Interviewer: The target is a MarR family winged helix-turn-helix transcriptional regulator from Paraburkholderia: MKNFQVTVQSNAETFQLCDCLNFLLPRVHSTLSSMVNHHTIGELGVTGTQSGILCMLSSGKLRLASELARECGIDASSTTRLIDRLEKRRLVTRQRGGRDRRTAHLTLTPEGQAVAARMPAFCTVIMDRALDGFTAHEKRSLTDMLRRILENSEDLA

The starting design is a 79-residue minibinder: SYEEEADAIIQEYKNQIDELQDAVDKDSEDEYIREVAARGFKAKDEYLKKLEAIKGLDPFNAFFIAQKILNDFLDEIMQ

The predicted pose of the binder on its target:
Amino acid sequence: MKNFQVTVQSNAETFQLCDCLNFLLPRVHSTLSSMVNHHTIGELGVTGTQSGILCMLSSGKLRLASELARECGIDASSTTRLIDRLEKRRLVTRQRGGRDRRTAHLTLTPEGQAVAARMPAFCTVIMDRALDGFTAHEKRSLTDMLRRILENSEDLA
Amino acid sequence: SYEEEADAIIQEYKNQIDELQDAVDKDSEDEYIREVAARGFKAKDEYLKKLEAIKGLDPFNAFFIAQKILNDFLDEIMQ
Repeated sequence: MKNFQVTVQSNAETFQLCDCLNFLLPRVHSTLSSMVNHHTIGELGVTGTQSGILCMLSSGKLRLASELARECGIDASSTTRLIDRLEKRRLVTRQRGGRDRRTAHLTLTPEGQAVAARMPAFCTVIMDRALDGFTAHEKRSLTDMLRRILENSEDLA
Repeated sequence: SYEEEADAIIQEYKNQIDELQDAVDKDSEDEYIREVAARGFKAKDEYLKKLEAIKGLDPFNAFFIAQKILNDFLDEIMQ
């Protein structure tokens, strides 16, 4: 693939093409993920992403690995690896259809349910720390702007 | 400067590994959590060295490679 080339022939001191949202958003996500992992690995023995998978399964609305991958925003191979580890830990079980590889359903064990049940408290603490000093209006505004980005991306697909 | 920004990113990832290791209770009642702590203790220095080894990159490459190194560390300790 031909890489995007950033070439600036004028006013280079003011050019910030790749330092905008394309760089900031991944860095913010990484920082928040670190805060989540700090609490979830230490207290629950799962990563933030794994605990998110458990929460999604707890809702009863998602049961397939492909659905979880889409909601988590991670690729299929990474999702499969995370689920394999949850199954090894006996937090999740797979029910295979036998004939169709994509009919495998994921369900929580009692232990997986217990982990999922603790996540709301951790999320509250983490978000309170991450958004310290933000007004309620700023929090809503930020959320709305992020949703608008996601909506625009869907239209391009 | 780009070099200073890249080094700061790398140092932040080193801090994340240290903070995570400190957060995992090696004396936990949960055997799995004790195992995570033990694996982290054994592996931590190797991954800190990997992070140190990528100093000198631009901030974009430093961020993405450091993120992969952290994910590999998590994969190793969370087995």

How does it sit?

Designer: Binder helices 1 and 3 lie along the target's helical surface from F23 to I41, while helix 2 reaches the target loop at G45. All structures and binding outcomes here are computed predictions, not measurements.

Interviewer: Are the binder mutations L20F, A23K, D75S and Q79R together deleterious?

Designer: Yes, severely so in the prediction. Originally, L20 rests on target I41, A23 meets target H38, and D75 forms salt bridges with target R81 and R85. The variant has no reliable placement, so no single mutation can be blamed.

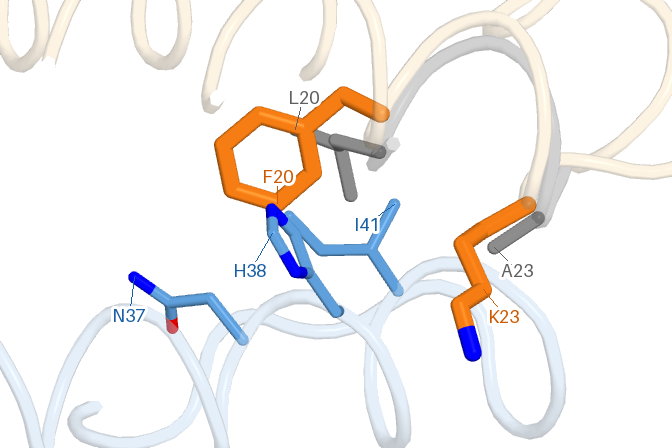
L20F and A23K near target N37, H38 and I41, with old side chains gray, new ones orange and target residues blue. Each close-up shows one of several predicted models, with close polar atoms joined by dashes; some don't hold up in repeat predictions, and the text doesn't count them.

Interviewer: What do Y13F, Q16A, F63R and D75N do to the interaction?

Designer: They are predicted to loosen it greatly, leaving no dependable binding mode. Y13F removes the hydroxyl that bonds to target S30, and F63R puts a positive charge where a ring lay against target F23, P26 and the positive R27. Either could plausibly hurt.

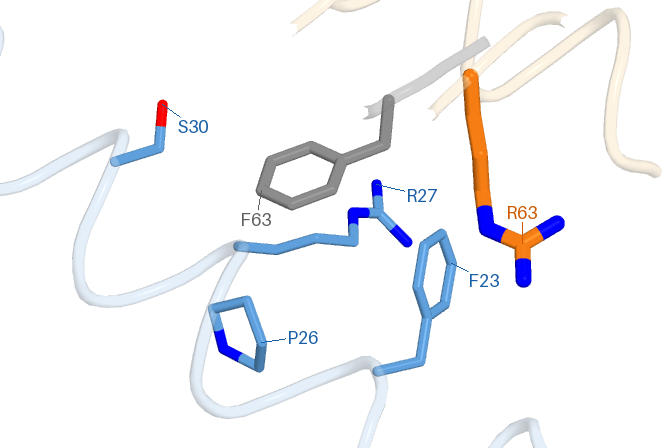
F63R, laid onto the earlier pose, beside target F23, P26, R27 and S30.

Interviewer: True or false: I9D, L20F, F63L and D75E would outperform the starting design.

Designer: False, the variant is expected to fall far short, and its position is uncertain. I9D brings charge to a nonpolar contact with target F23 and R27, while F63L removes the neighboring ring, but their effects cannot be separated from the others.

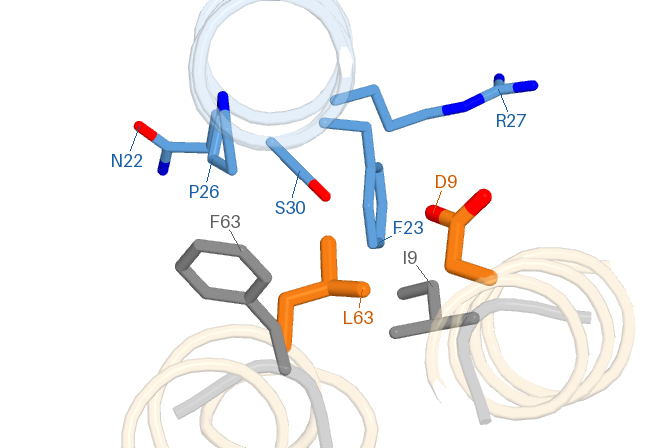
F63L and I9D near target F23, P26 and R27.

Interviewer: How does F60V alter the interaction?

Designer: Predicted binding is essentially unaltered. Valine still touches target F23, though binder I9 and P59 lose contact with it. A ring seems optional at 60, and the starting design stays.

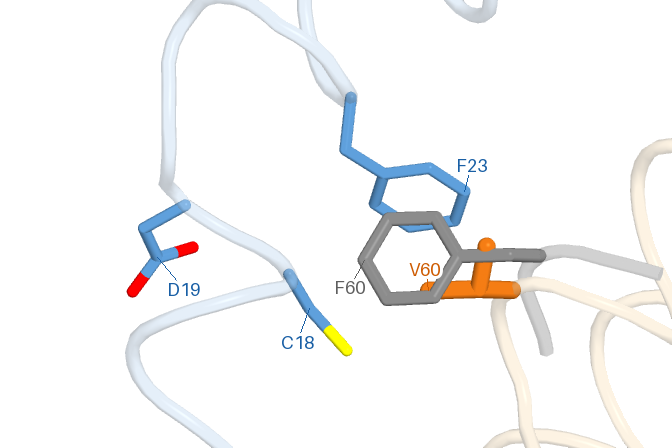
F60V beside target C18, D19 and F23.

Interviewer: Is Q16R deleterious?

Designer: No, it is predicted to be advantageous, and becomes the best design so far. On helix 1, glutamine simply lay against target S34. Arginine keeps that contact and hydrogen-bonds to target S30, T31 and S34, including the S30 backbone. Its long reach and hydrogen-bond donors probably suit this hydroxyl-rich patch.

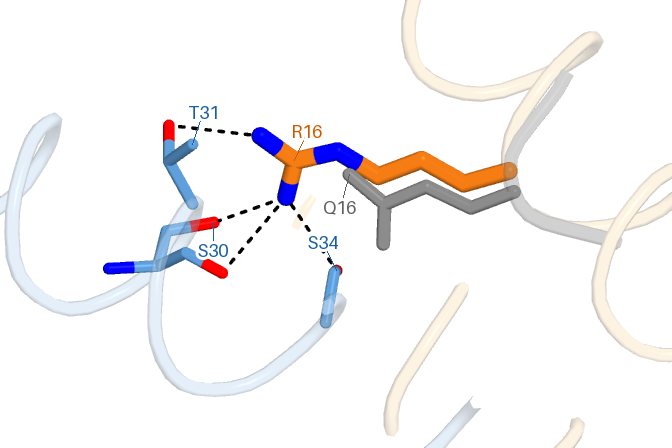
Q16R with target S30, T31 and S34.

Interviewer: What does adding Y2L, D27N, L70I and L74I do?

Designer: It tightens the modelled interaction, so all four are carried forward in the best design so far. Binder loop residue N27 gains a hydrogen bond to the target G42 backbone, while R16 loses its bond to the S30 backbone. I74 grazes target T47 as well as N37 and I41; L2 and I70 make no lasting contact. This step cannot show which mutation helps.

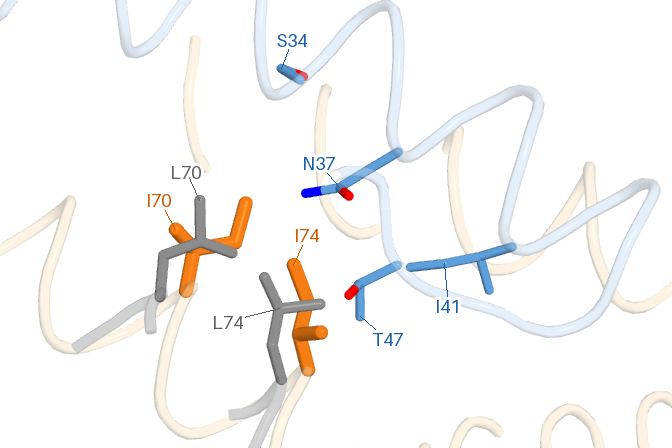
L74I and L70I near target S34, N37, I41 and T47.

Interviewer: True or false: L20H would outperform the best design so far.

Designer: False, it is predicted to underperform badly. Histidine still meets target I41, and binder I74 now does too, but binder V24 leaves I41 and N27 loses its bond. A polar ring probably fits this nonpolar spot less well than leucine.

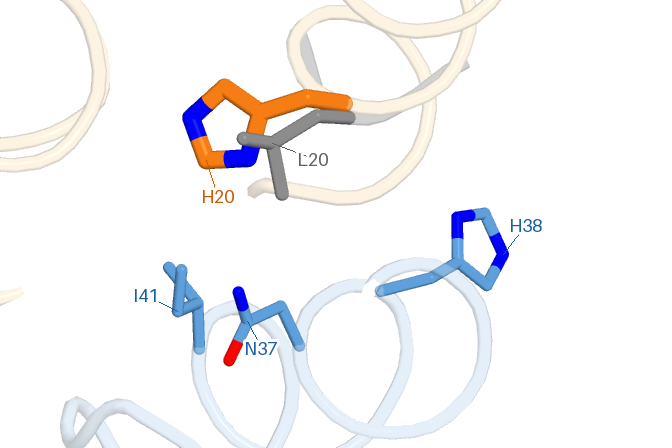
L20H beside target N37, H38 and I41.

Interviewer: How does V36I, on helix 2, change things?

Designer: The computed interaction is much the same. Valine grazed target I41, whereas isoleucine sits against target G45. Binder Y32 loses G45 and I33 gains target E43, so contacts appear merely to be traded. V36 stays.

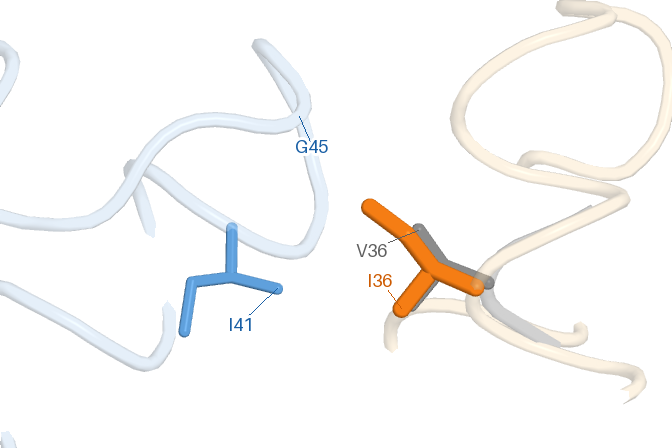
V36I near target I41 and G45.

Interviewer: Is E5A deleterious?

Designer: No, it is predicted to be neutral and is not kept. Glutamate only brushes target C18, and alanine only brushes target T7, suggesting that this part of helix 1 contributes little.

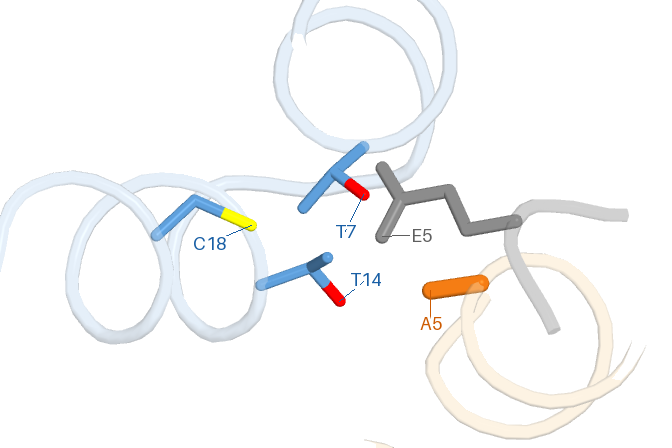
E5A near target T7, T14 and C18.

Interviewer: What do N27Q, F60Y, F63V and D75N do?

Designer: They sharply loosen the predicted interaction, and no trustworthy pose emerges. The group alters both phenylalanines lying against target F23, the bond to target G42 and the salt bridge to target R85, so the cause is unresolved.

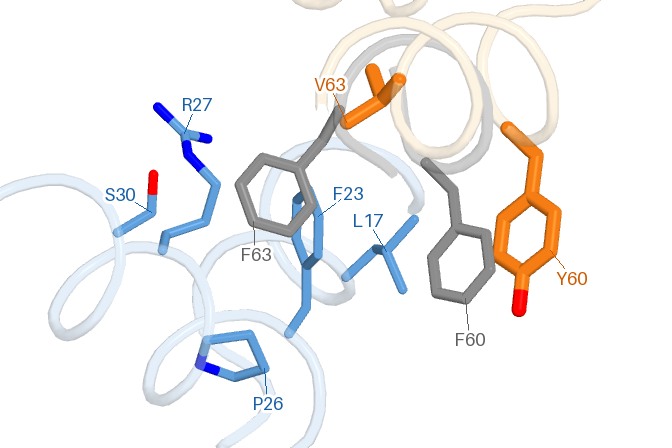
F63V and F60Y, laid onto the earlier pose, near target L17, F23, P26 and R27.

Interviewer: True or false: F63V alone would outperform the best design so far.

Designer: False, it is expected to underperform. From helix 3, phenylalanine spans target F23, P26, R27 and S30, whereas valine holds no stable contact here. It is probably too small to cover that surface.

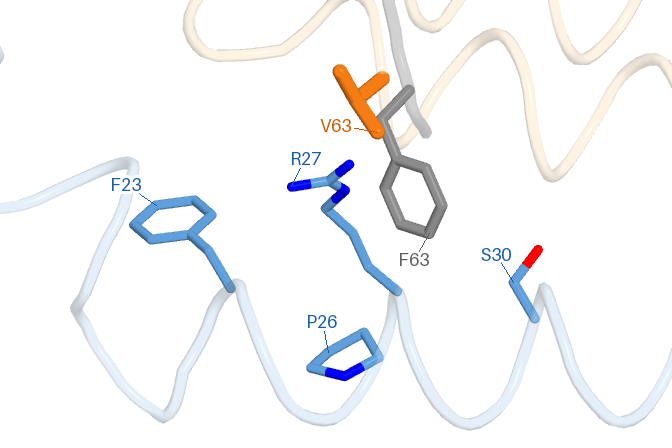
F63V facing target F23, P26, R27 and S30.

Interviewer: How does R16Q alter the interaction?

Designer: It is greatly diminished in the prediction. Glutamine touches and hydrogen-bonds to target S34, but arginine's bonds to target S30 and T31 disappear. Binder V24, N27 and I33 also lose contacts farther away, suggesting that R16 helps seat the whole binder.

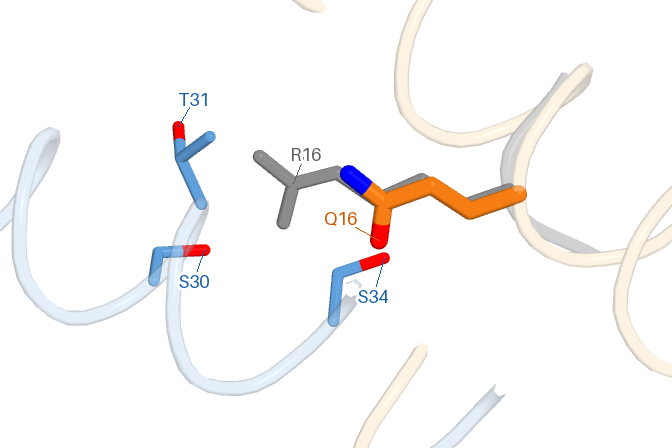
R16Q with target S30, T31 and S34.

Interviewer: Are E5A, E12D, Q67E and D75N together deleterious?

Designer: No, they are neutral in the model and are not carried forward. The shorter D12 loses the salt bridge to target R27, E67 keeps the hydrogen bond to target S30, and N75 replaces the salt bridge to target R85 with a hydrogen bond. Neither salt bridge looks essential, though the mutations could offset one another.

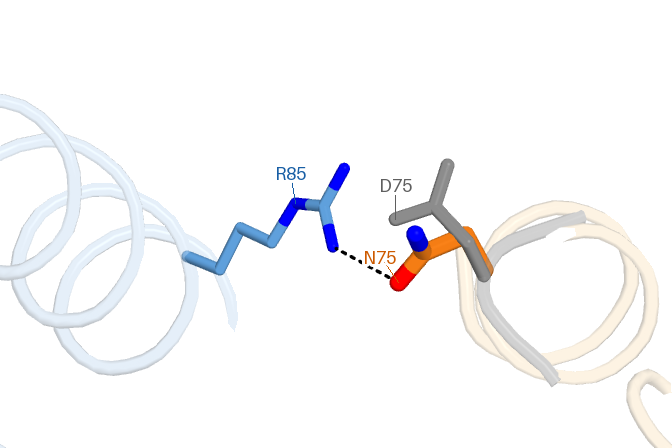
D75N beside target R85.

Interviewer: What do L2F, E12D, L20K and F63V do?

Designer: They loosen predicted binding greatly. F2 gains target L17, but D12 loses target R27, and K20 trades target I41 for a hydrogen bond to S34. V63 touches target F23 and R27 but misses P26 and S30. Given the earlier single mutations, positions 20 and 63 are the likeliest causes.

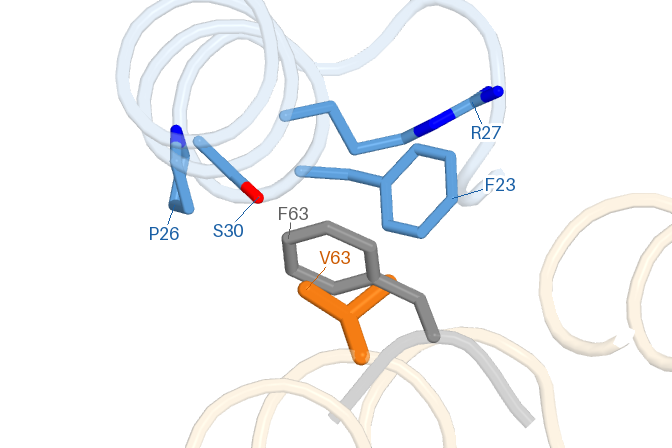
F63V beside target F23, P26, R27 and S30.

Interviewer: True or false: E5S, P59K, D75H and M78F would outperform the best design so far.

Designer: False, they are predicted to do far worse, with no credible docking. Flexible M78 had nestled against target I41, V46 and T47, where a rigid ring might not fit, and D75H removes the charge paired with target R85. Neither is isolated here.

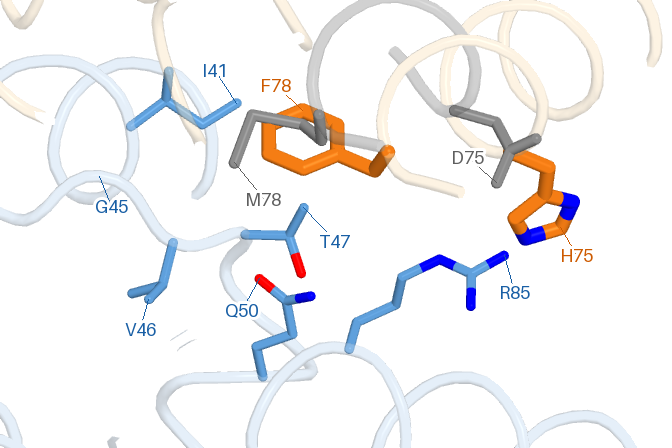
M78F and D75H near target I41, V46, T47 and R85.

Interviewer: How does N27K alter the interaction?

Designer: Predicted binding holds about level, and N27 stays. Lysine gives up the hydrogen bond to target G42 and finds no regular partner, so that bond seems dispensable.

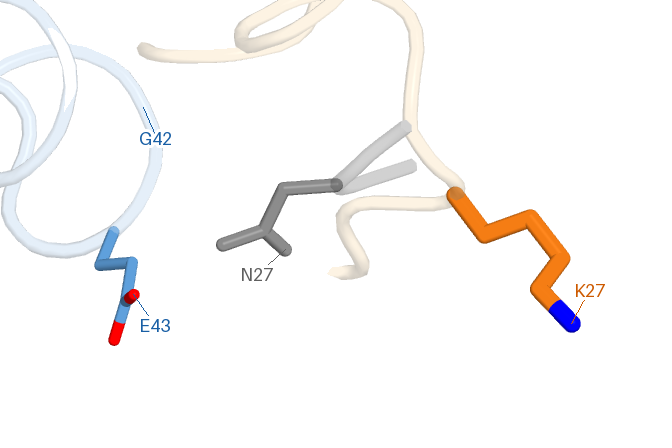
N27K near target G42 and E43.

Interviewer: Which design is best overall?

Designer: The one carrying Y2L, Q16R, D27N, L70I and L74I. It has a confidently modelled interface and is predicted to bind far better than the start: SLEEEADAIIQEYKNRIDELQDAVDKNSEDEYIREVAARGFKAKDEYLKKLEAIKGLDPFNAFFIAQKIINDFIDEIMQ

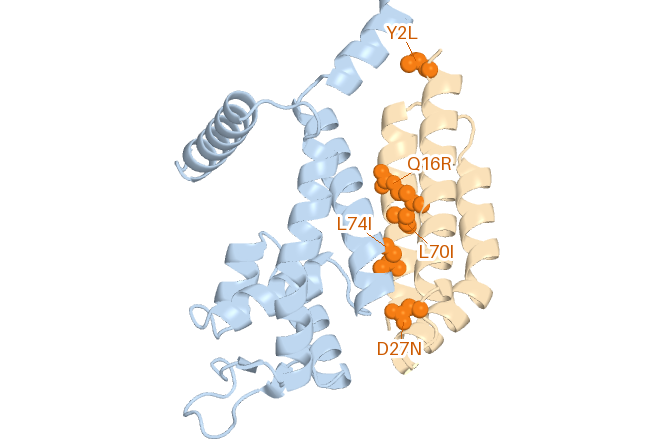
The final complex, with the target pale blue, the binder pale orange and side chains that differ from the start as orange spheres.

Interviewer: What does this target want from a binder?

Designer: The predictions favor arginine at binder position 16, bonding to target S30 and T31; leucine at 20, against target I41; and a broad aromatic side chain at 63, across target F23 and P26. They disfavor glutamine at 16, histidine at 20 and valine at 63. Binder Y13 bonds to target S30 and M78 lies against target I41, V46 and T47, but neither is changed alone, so their importance is uncertain. Positions 5, 27, 36 and 60 tolerate the single mutations tried, and a neutral hydrogen-bonding partner for target R85 may suffice at 75.